# Designing a minibinder for a NADAR family protein

How can a small protein fit a surface that mixes charge with grease? This site on a NADAR family protein sets lysines and arginines among aromatic rings and a proline. Burying a nonpolar surface is generally favorable, while stripping water from a charge is costly unless a partner compensates.

Target sequence: MQNAKVIDFFDGEWKYLSNFYGGPIIYNCLKYGTVEAAFQAQKTLLKNVQFEFTLMTAPQAKRAGRKVLLRRDWNEVKDKIMEDLVRLKFQIPKYREVLLSTGDAELVEGNWWKDTYWGVCAGIGHNKLGKILMKIRSELRRS

Starting binder, 65 residues: QDKNFPMTDEQIELQYDISDVAVEKLEEKGLADDESAEDAFKAAGRIVKAIGDVEGIKEFIKELQ

Predicted starting complex, target first:
């Protein structure tokens, strides 16, 4: 068997693997344009602030999310929230087909903006988003 | 892909600044949507990497506005 390929940047034909592309995402009764907007909104429990994120593009949400006063339990919940939001996105047929088309490829969120938690930068990172995507890819095959 | 040369924090902020200007111009023309905003953000990153020098990037931003 030939070695599985690695997809290490989510752009071009793979751009819909990125949290910056694809939606809408309905989460706790609010409709966000992207996973990124939905995720950044969950840094707070204040509904009026969450609503502001429903009006944002992904780059706007990412920047605005740096200014949010973090809920006390953020570090305890952020991984599950990300996984739940990504799962919602890939139930949408267009994005499901893209994810399934990656076959058995290793999925790595490569980046140059120093995200070593969700992705990999300069060969370093936990790649938690890539792991979530591969987990969901496996789940979709069984359904 | 250029995995060996991460951006500095200042370069990352300048990428957002370029992206914000580009999105504002798209909005003024009625062309903004999620995909054009992501494309603008990725293009801004390539511009920051290409110029590299913080003062040169700042000059580019002034000319873009």
């Amino acid at each position: 068997m030939q070695n599985a390929k690695v997809i290490d940047f989510f752009d071009g034909e793979w751009k819909y693997l990125s949290n910056f592309y694809g939606g809408p995402i309905i989460y706790n009764c609010l409709k966000y344009g992207t996973v990124e907007a939905a995720f950044q909104a969950q840094k707070t429990l204040l509904k009026n602030v969450q609503f502001e994120f429903t009006l944002m593009t992904a780059p706007q949400a990412k920047r605005a999310g740096r200014k949010v006063l973090l809920r006390r339990d953020w570090n305890e919940v952020k991984d599950k929230i990300m996984e739940d939001l990504v799962r919602l996105k890939f139930q949408i047929p267009k994005y499901r087909e893209v994810l399934l088309s990656t076959g058995d490829a290793e999925l790595v969120e490569g980046n140059w903006w120093k995200d070593t938690y969700w992705g990999v930068c300069a060969g370093i990172g936990h790649n938690k988003l890539g792991k979530i995507l591969m987990k969901i890819r496996s789940e979709l095959r069984r359904s | 892909q250029d995995k060996n040369f991460p951006m500095t924090d200042e370069q990352i902020e300048l990428q957002y600044d370029i992206s914000d200007v580009a999105v504002e111009k798209l909005e003024e023309k009625g062309l903004a949507d999620d995909e054009s905003a992501e494309d603008a953000f990725k293009a801004a990153g390539r511009i920051v990497k290409a110029i590299g020098d913080v003062e040169g990037i700042k000059e580019f931003i002034k000319e873009l506005q």

Every structure and binding effect described here is a computational prediction, with nothing measured. Each variant is compared with the baseline, the best design up to that point. Changes always refer to binder residues.

## The two helices and the N-terminal loop

Q: What happens with Asp20Trp in helix 1 and Gly45Met in helix 2?

A: The variant ranks worse. In the baseline, Asp20 forms a salt bridge with target Arg63, and Gly45 grazes target Trp112. The variant cannot be placed confidently. Lost charge pairing or added bulk could be responsible, and the two changes cannot be separated.

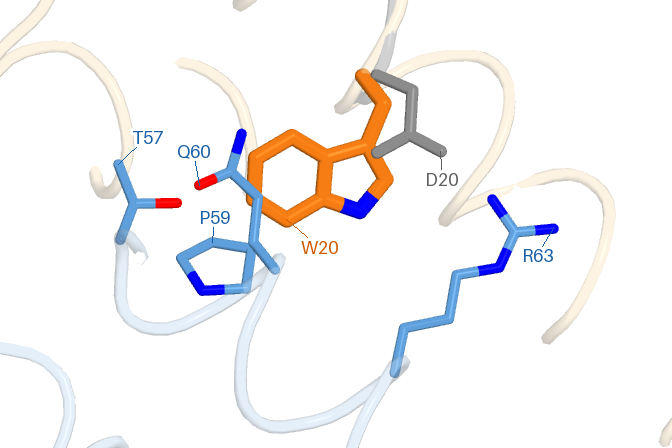
Asp20Trp, overlaid on the earlier pose near target Pro59 and Arg63, with the old side chain gray, the new one orange and target residues blue. The close-ups each come from a single predicted structure, whose polar contacts are dashed; only those that persist from model to model count as bonds in the text.

Q: What does Gln1Leu do at the tip of the N-terminal loop?

A: It is predicted to be harmless, with no gain either. Neither residue holds a steady contact with the target. New contacts from binder Tyr16 and Glu38 to target Pro59 bring no advantage, so Gln1 stays.

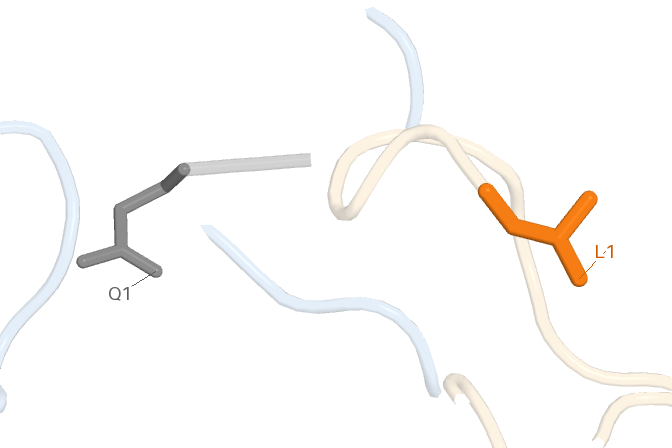
Gln1Leu, with the old binder overlaid on the new pose and no target residue near enough to draw.

Q: How does Asp9Tyr fare in helix 1?

A: This change is predicted to be harmful. Asp9 pairs with target Lys114, and with tyrosine there the model finds no reliable pose. A bulky neutral ring probably cannot stand in for the small acid.

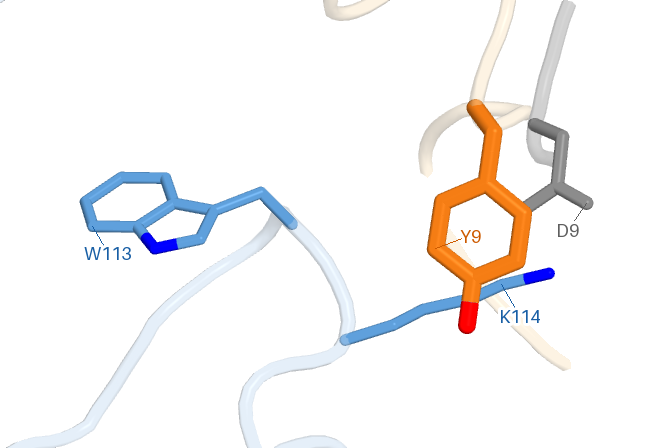
Asp9Tyr beside target Trp113 and Lys114.

Q: What about Asp34Leu and Glu35Lys, where a loop enters helix 2?

A: Together they rank worse. Asp34 only brushes the target, but Glu35 forms a salt bridge with target Lys15, hydrogen-bonds to target Tyr16 and rests on target Tyr21. The variant's placement is uncertain. Setting lysine against lysine is a plausible cause, though Leu34 may contribute.

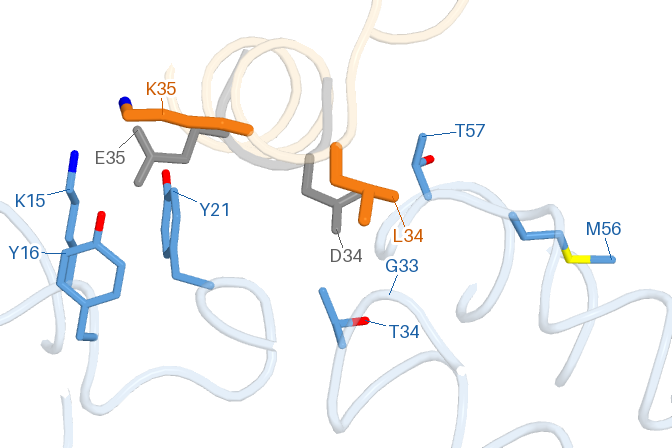
Glu35Lys and Asp34Leu near target Lys15, Tyr16, Tyr21 and Thr57.

Q: Does Lys42His in helix 2 make a difference?

A: The ranking is about the same. Lys42 lightly touches target Phe10, Asp11, Lys15 and Tyr21, while histidine just reaches Tyr21. One marginal contact seems as good as another, and the baseline stands.

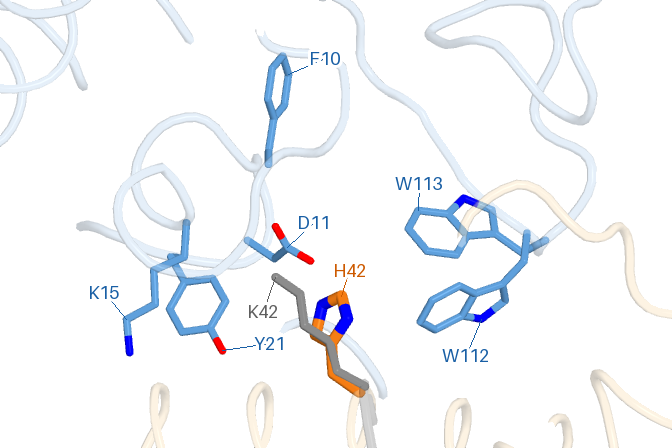
Lys42His near target Phe10, Asp11, Lys15 and Tyr21.

Q: What follows from Lys3Leu in the N-terminal loop?

A: The predicted effect is neutral. Lys3 pairs with target Asp8 and lies against target Phe9, whereas leucine makes no lasting contact. A new salt bridge from binder Lys42 to target Asp11 may offset the loss.

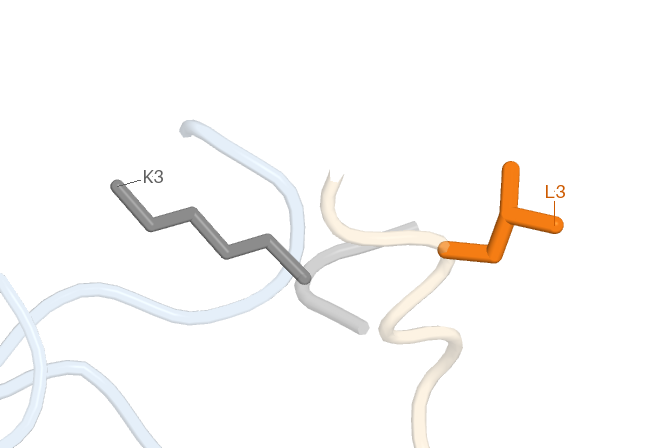
Lys3Leu, with the old binder overlaid on the new pose and no target residue within drawing range.

Q: How does Gln1Leu combine with Phe41Pro in helix 2?

A: The pair ranks worse. Phe41 normally packs against target Phe20 and Pro59, and the variant has no dependable pose. Since Gln1Leu alone is harmless, proline is the likely culprit: it removes the aromatic ring and lacks the backbone NH that a helix uses.

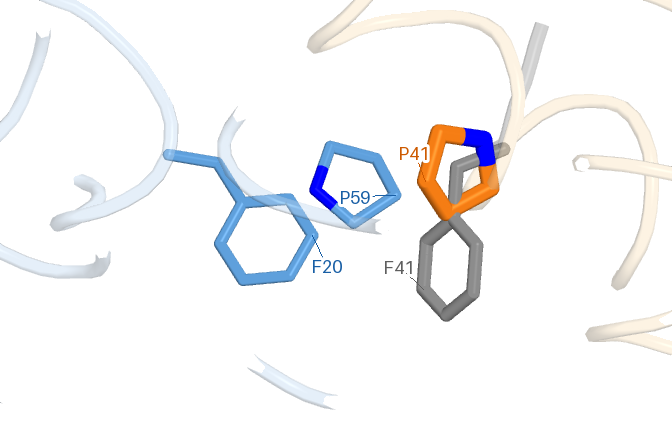
Phe41Pro, overlaid on the earlier pose beside target Phe20 and Pro59.

Q: What does Lys3Gln do?

A: It leaves the ranking essentially level. Glutamine gives up target Asp8 and Phe9 and only skims target Ile124. Binder Phe5 gains packing on target Lys114, Thr116 and Cys121, while binder Met7 loses its backbone hydrogen bond to target Trp112. The loop seems able to trade contacts, and Lys3 stays.

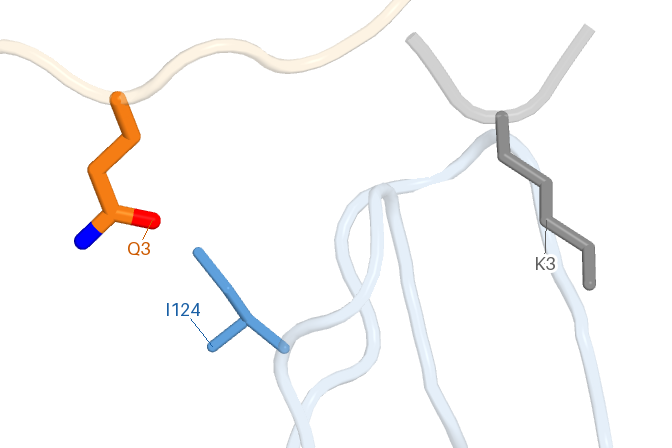
Lys3Gln, with the old binder overlaid on the new pose, near target Ile124.

## The helix faces around target Tyr21 and Arg66

Q: What comes of Glu13Ser in helix 1 with Glu38Leu in helix 2?

A: The combination is predicted to be harmful. Glu13 pairs with target Arg66, and Glu38 lies against target Phe20 and Tyr21. With both acids replaced, no convincing pose emerges, and neither change can be blamed alone.

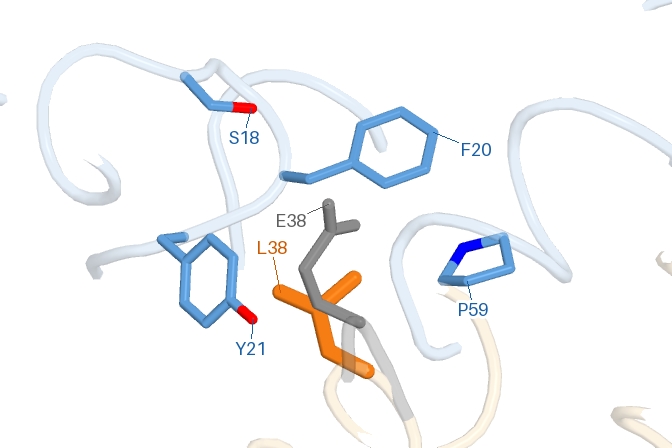
Glu38Leu among target Ser18, Phe20, Tyr21 and Pro59.

Q: And Glu35Asn with Phe41Arg, both in helix 2?

A: This variant ranks about level with the baseline. Asn35 keeps target Tyr21 but loses the bonds to target Lys15 and Tyr16. Arg41 keeps target Pro59 but loses target Phe20, and binder Asp34 settles against target Gly33. The contacts do not explain why these losses cost so little. Neither change is kept.

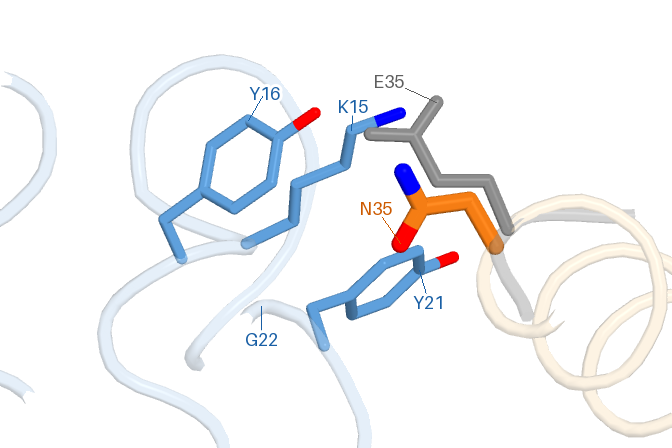
Glu35Asn near target Lys15, Tyr16 and Tyr21.

Q: What is the effect of Tyr16Phe in helix 1 with Lys42Phe in helix 2?

A: The variant ranks far better and becomes the baseline. Phe16 packs on target Pro59, Lys62 and Arg63, just as tyrosine does. Phe42 replaces glancing contacts with packing against target Phe20, Tyr21 and Trp113. Binder Glu38 also gains contact with target Pro59 and a hydrogen bond to the backbone of target Ala58. Filling the aromatic patch is an appealing explanation, but removing the hydroxyl at position 16 may matter too, so the credit is shared.

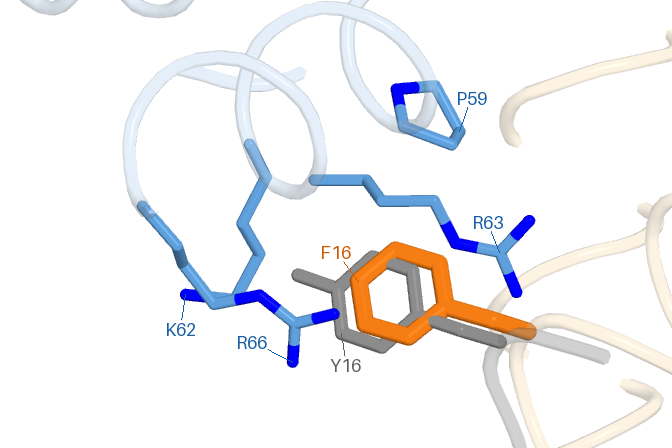
Tyr16Phe against target Pro59, Lys62, Arg63 and Arg66.

Q: How does Ile12Glu fare in helix 1?

A: It is predicted to be helpful and is carried forward. Ile12 packs on target Trp113, while glutamate only lightly touches that ring and target Arg66. These contacts alone do not explain the gain, although an acid plausibly suits the positive surroundings.

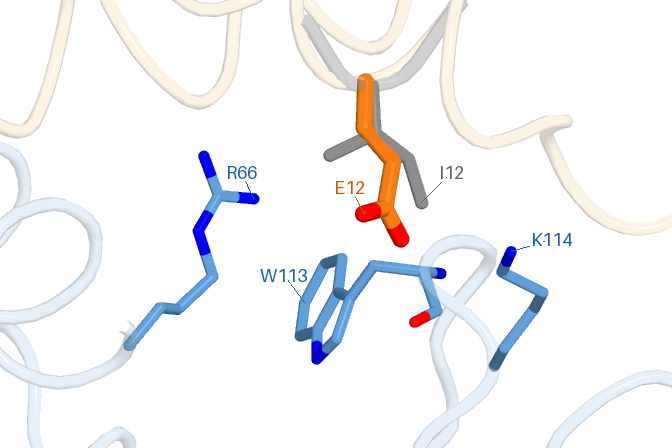
Ile12Glu near target Arg66, Trp113 and Lys114.

## Around target Trp112 and Trp113

Q: What does Pro6Val do in the N-terminal loop?

A: The design ranks better, and Val6 joins the baseline. Both residues pack on target Lys114 and Cys121, so the differences lie nearby. Binder Gln1 now meets target Phe9, the backbone of binder Asp2 hydrogen-bonds to target Trp112, and binder Lys3 regains its pairing with target Asp8. Releasing proline's backbone constraint may let the loop settle more closely.

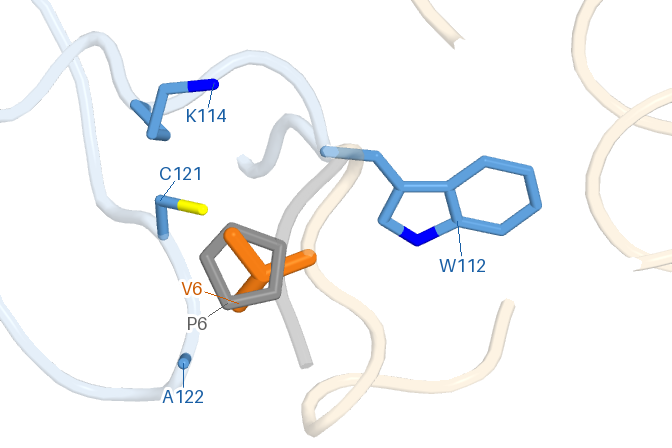
Pro6Val beside target Trp112, Lys114, Cys121 and Ala122.

Q: What about Phe5Ile, next door?

A: The prediction is that it harms the design. Phe5 packs on target Trp112, which isoleucine scarcely reaches. Binder Arg46 picks up that ring, but the backbones of binder Asp2 and Met7 lose hydrogen bonds to target Trp112 and Lys114, respectively. The phenyl ring may help position the loop.

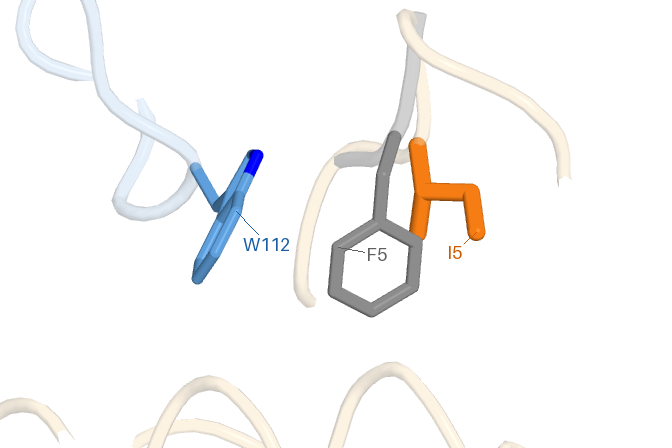
Phe5Ile beside target Trp112.

Q: How do Ala37Met and Phe42Tyr fare in helix 2?

A: They rank worse as a pair. Met37 keeps target Thr57 but exchanges target Pro59 for Gln60. Tyr42 retains the aromatic packing and adds a hydrogen bond to target Ser18. Elsewhere, binder Phe41 loses target Lys62, and binder Met7 loses its bond to target Lys114. Either larger side chain might disturb the fit.

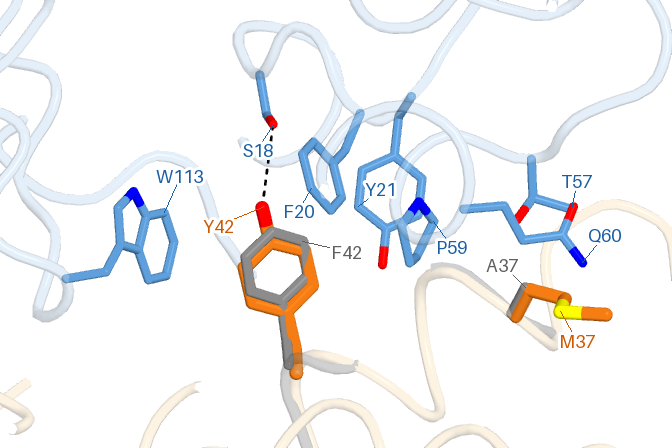
Phe42Tyr and Ala37Met near target Ser18, Phe20, Tyr21, Thr57, Pro59, Gln60 and Trp113.

Q: What happens with Phe5Ala?

A: It ranks worse. Alanine makes only faint contact with target Asn111 and Trp112. Binder Asn4, Gln15 and Phe42 gain contacts, but binder Gln1, Asp2 and Lys3 lose their holds on target Phe9, Trp112 and Ala122, respectively. Together with the isoleucine result, this suggests that position 5 benefits from a broad ring against the tryptophan.

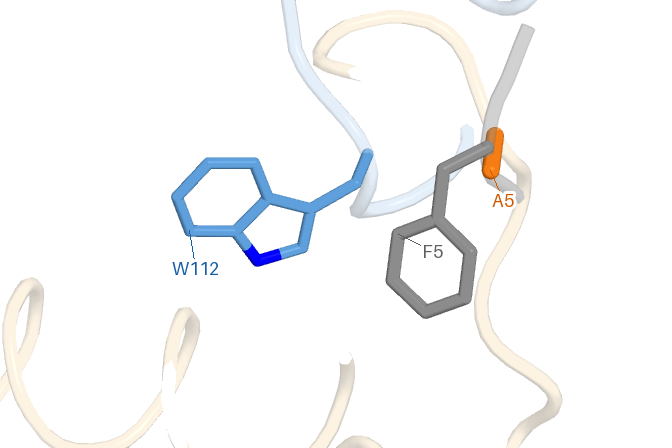
Phe5Ala beside target Trp112.

Q: What does Val6Trp bring to the loop?

A: This change is predicted to be harmful. Tryptophan keeps target Lys114 and Cys121 and extends to target Thr116, Ala122 and Ile124, while binder Arg46 reaches target Trp112. However, the backbone bond from binder Met7 to target Lys114 disappears. The large ring may gain surface at the expense of loop geometry.

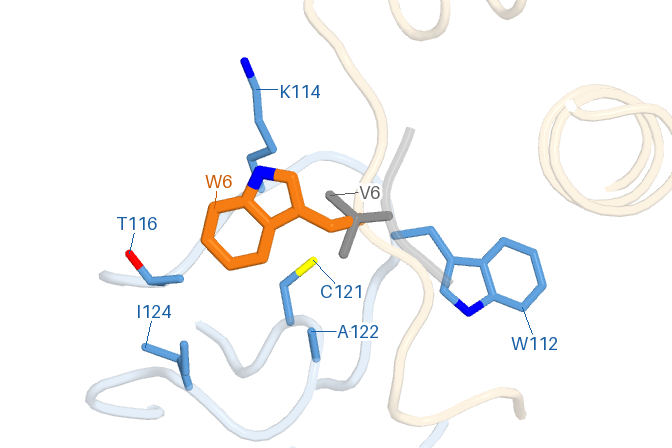
Val6Trp among target Trp112, Lys114, Thr116, Cys121, Ala122 and Ile124.

## The acids facing target Lys15, Arg63 and Arg66

Q: What is the outcome of Glu35Asp with Gly45Asn in helix 2?

A: The variant ranks worse. Asp35 preserves the bonds to target Lys15 and Tyr16 and the contact with target Tyr21, but no longer packs on that Tyr16 ring. Asn45 presses on target Trp112, which glycine only grazes, and binder Met7 loses its bond to target Lys114. Crowding at position 45 is possible, but neither change is tested alone.

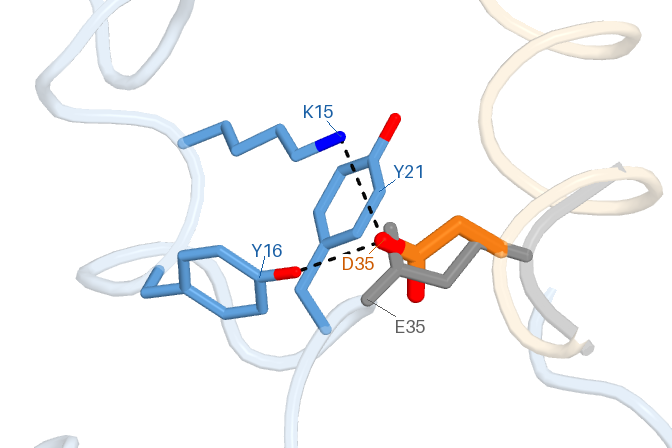
Glu35Asp near target Lys15, Tyr16 and Tyr21.

Q: What does Glu13Ile do in helix 1?

A: It is predicted to be roughly harmless and is not adopted. Glu13 forms salt bridges with target Arg63 and Arg66, while isoleucine has no steady partner. Binder Asp17 also loses target Arg63, and binder Met7 loses its bond to target Lys114. The contacts leave this tolerance unexplained, and they caution against blaming the Met7 bond alone for other outcomes.

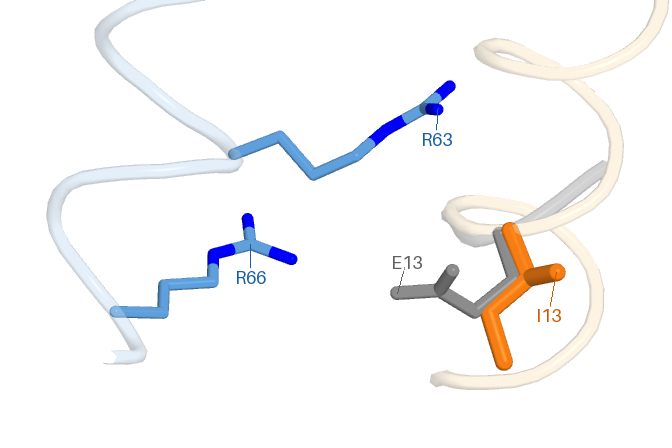
Glu13Ile near target Arg63 and Arg66.

## The whole interface

The best design carries Pro6Val, Ile12Glu, Tyr16Phe and Lys42Phe. It ranks far better than the start and has a confidently predicted interface, in which binder Glu12 forms a salt bridge with target Arg66 and packs on target Trp113.

Final binder: QDKNFVMTDEQEELQFDISDVAVEKLEEKGLADDESAEDAFFAAGRIVKAIGDVEGIKEFIKELQ

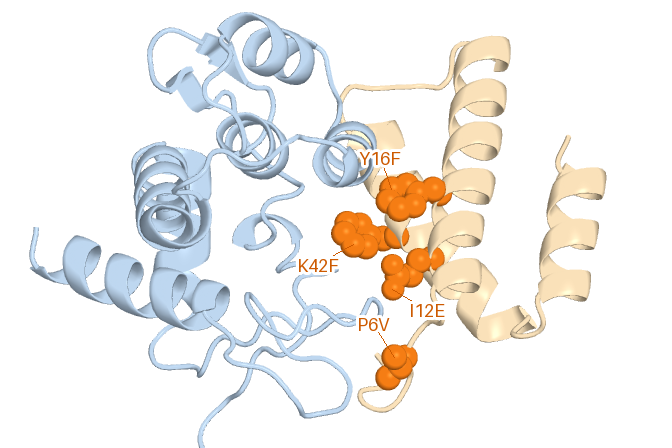
The final complex, with the target pale blue, the binder pale orange and side chains that differ from the start as orange spheres.

Q: What does this target want from a binder?

A: The predictions favor nonpolar packing bordered by acids. Binder Phe42 covers target Phe20, Tyr21 and Trp113, and binder Phe16 lies over target Pro59, Lys62 and Arg63, though their benefit is established only as a pair. The loop does best with an aromatic ring at position 5 against target Trp112 and a compact valine at position 6.

Among the acids, binder Asp9 opposite target Lys114 and Glu12 near target Arg66 have the clearest support. Binder Glu13, Asp17, Asp20 and Glu35 add further charge pairs, but positions 13 and 35 accept neutral residues in some variants, as position 3 does.

The predictions argue against proline at position 41, tyrosine at 9, tryptophan at 6, and isoleucine or alanine at 5. On the weaker evidence of paired changes, they also discourage a positive charge at 35, leucine at 38 and extra bulk at 20, 37 or 45.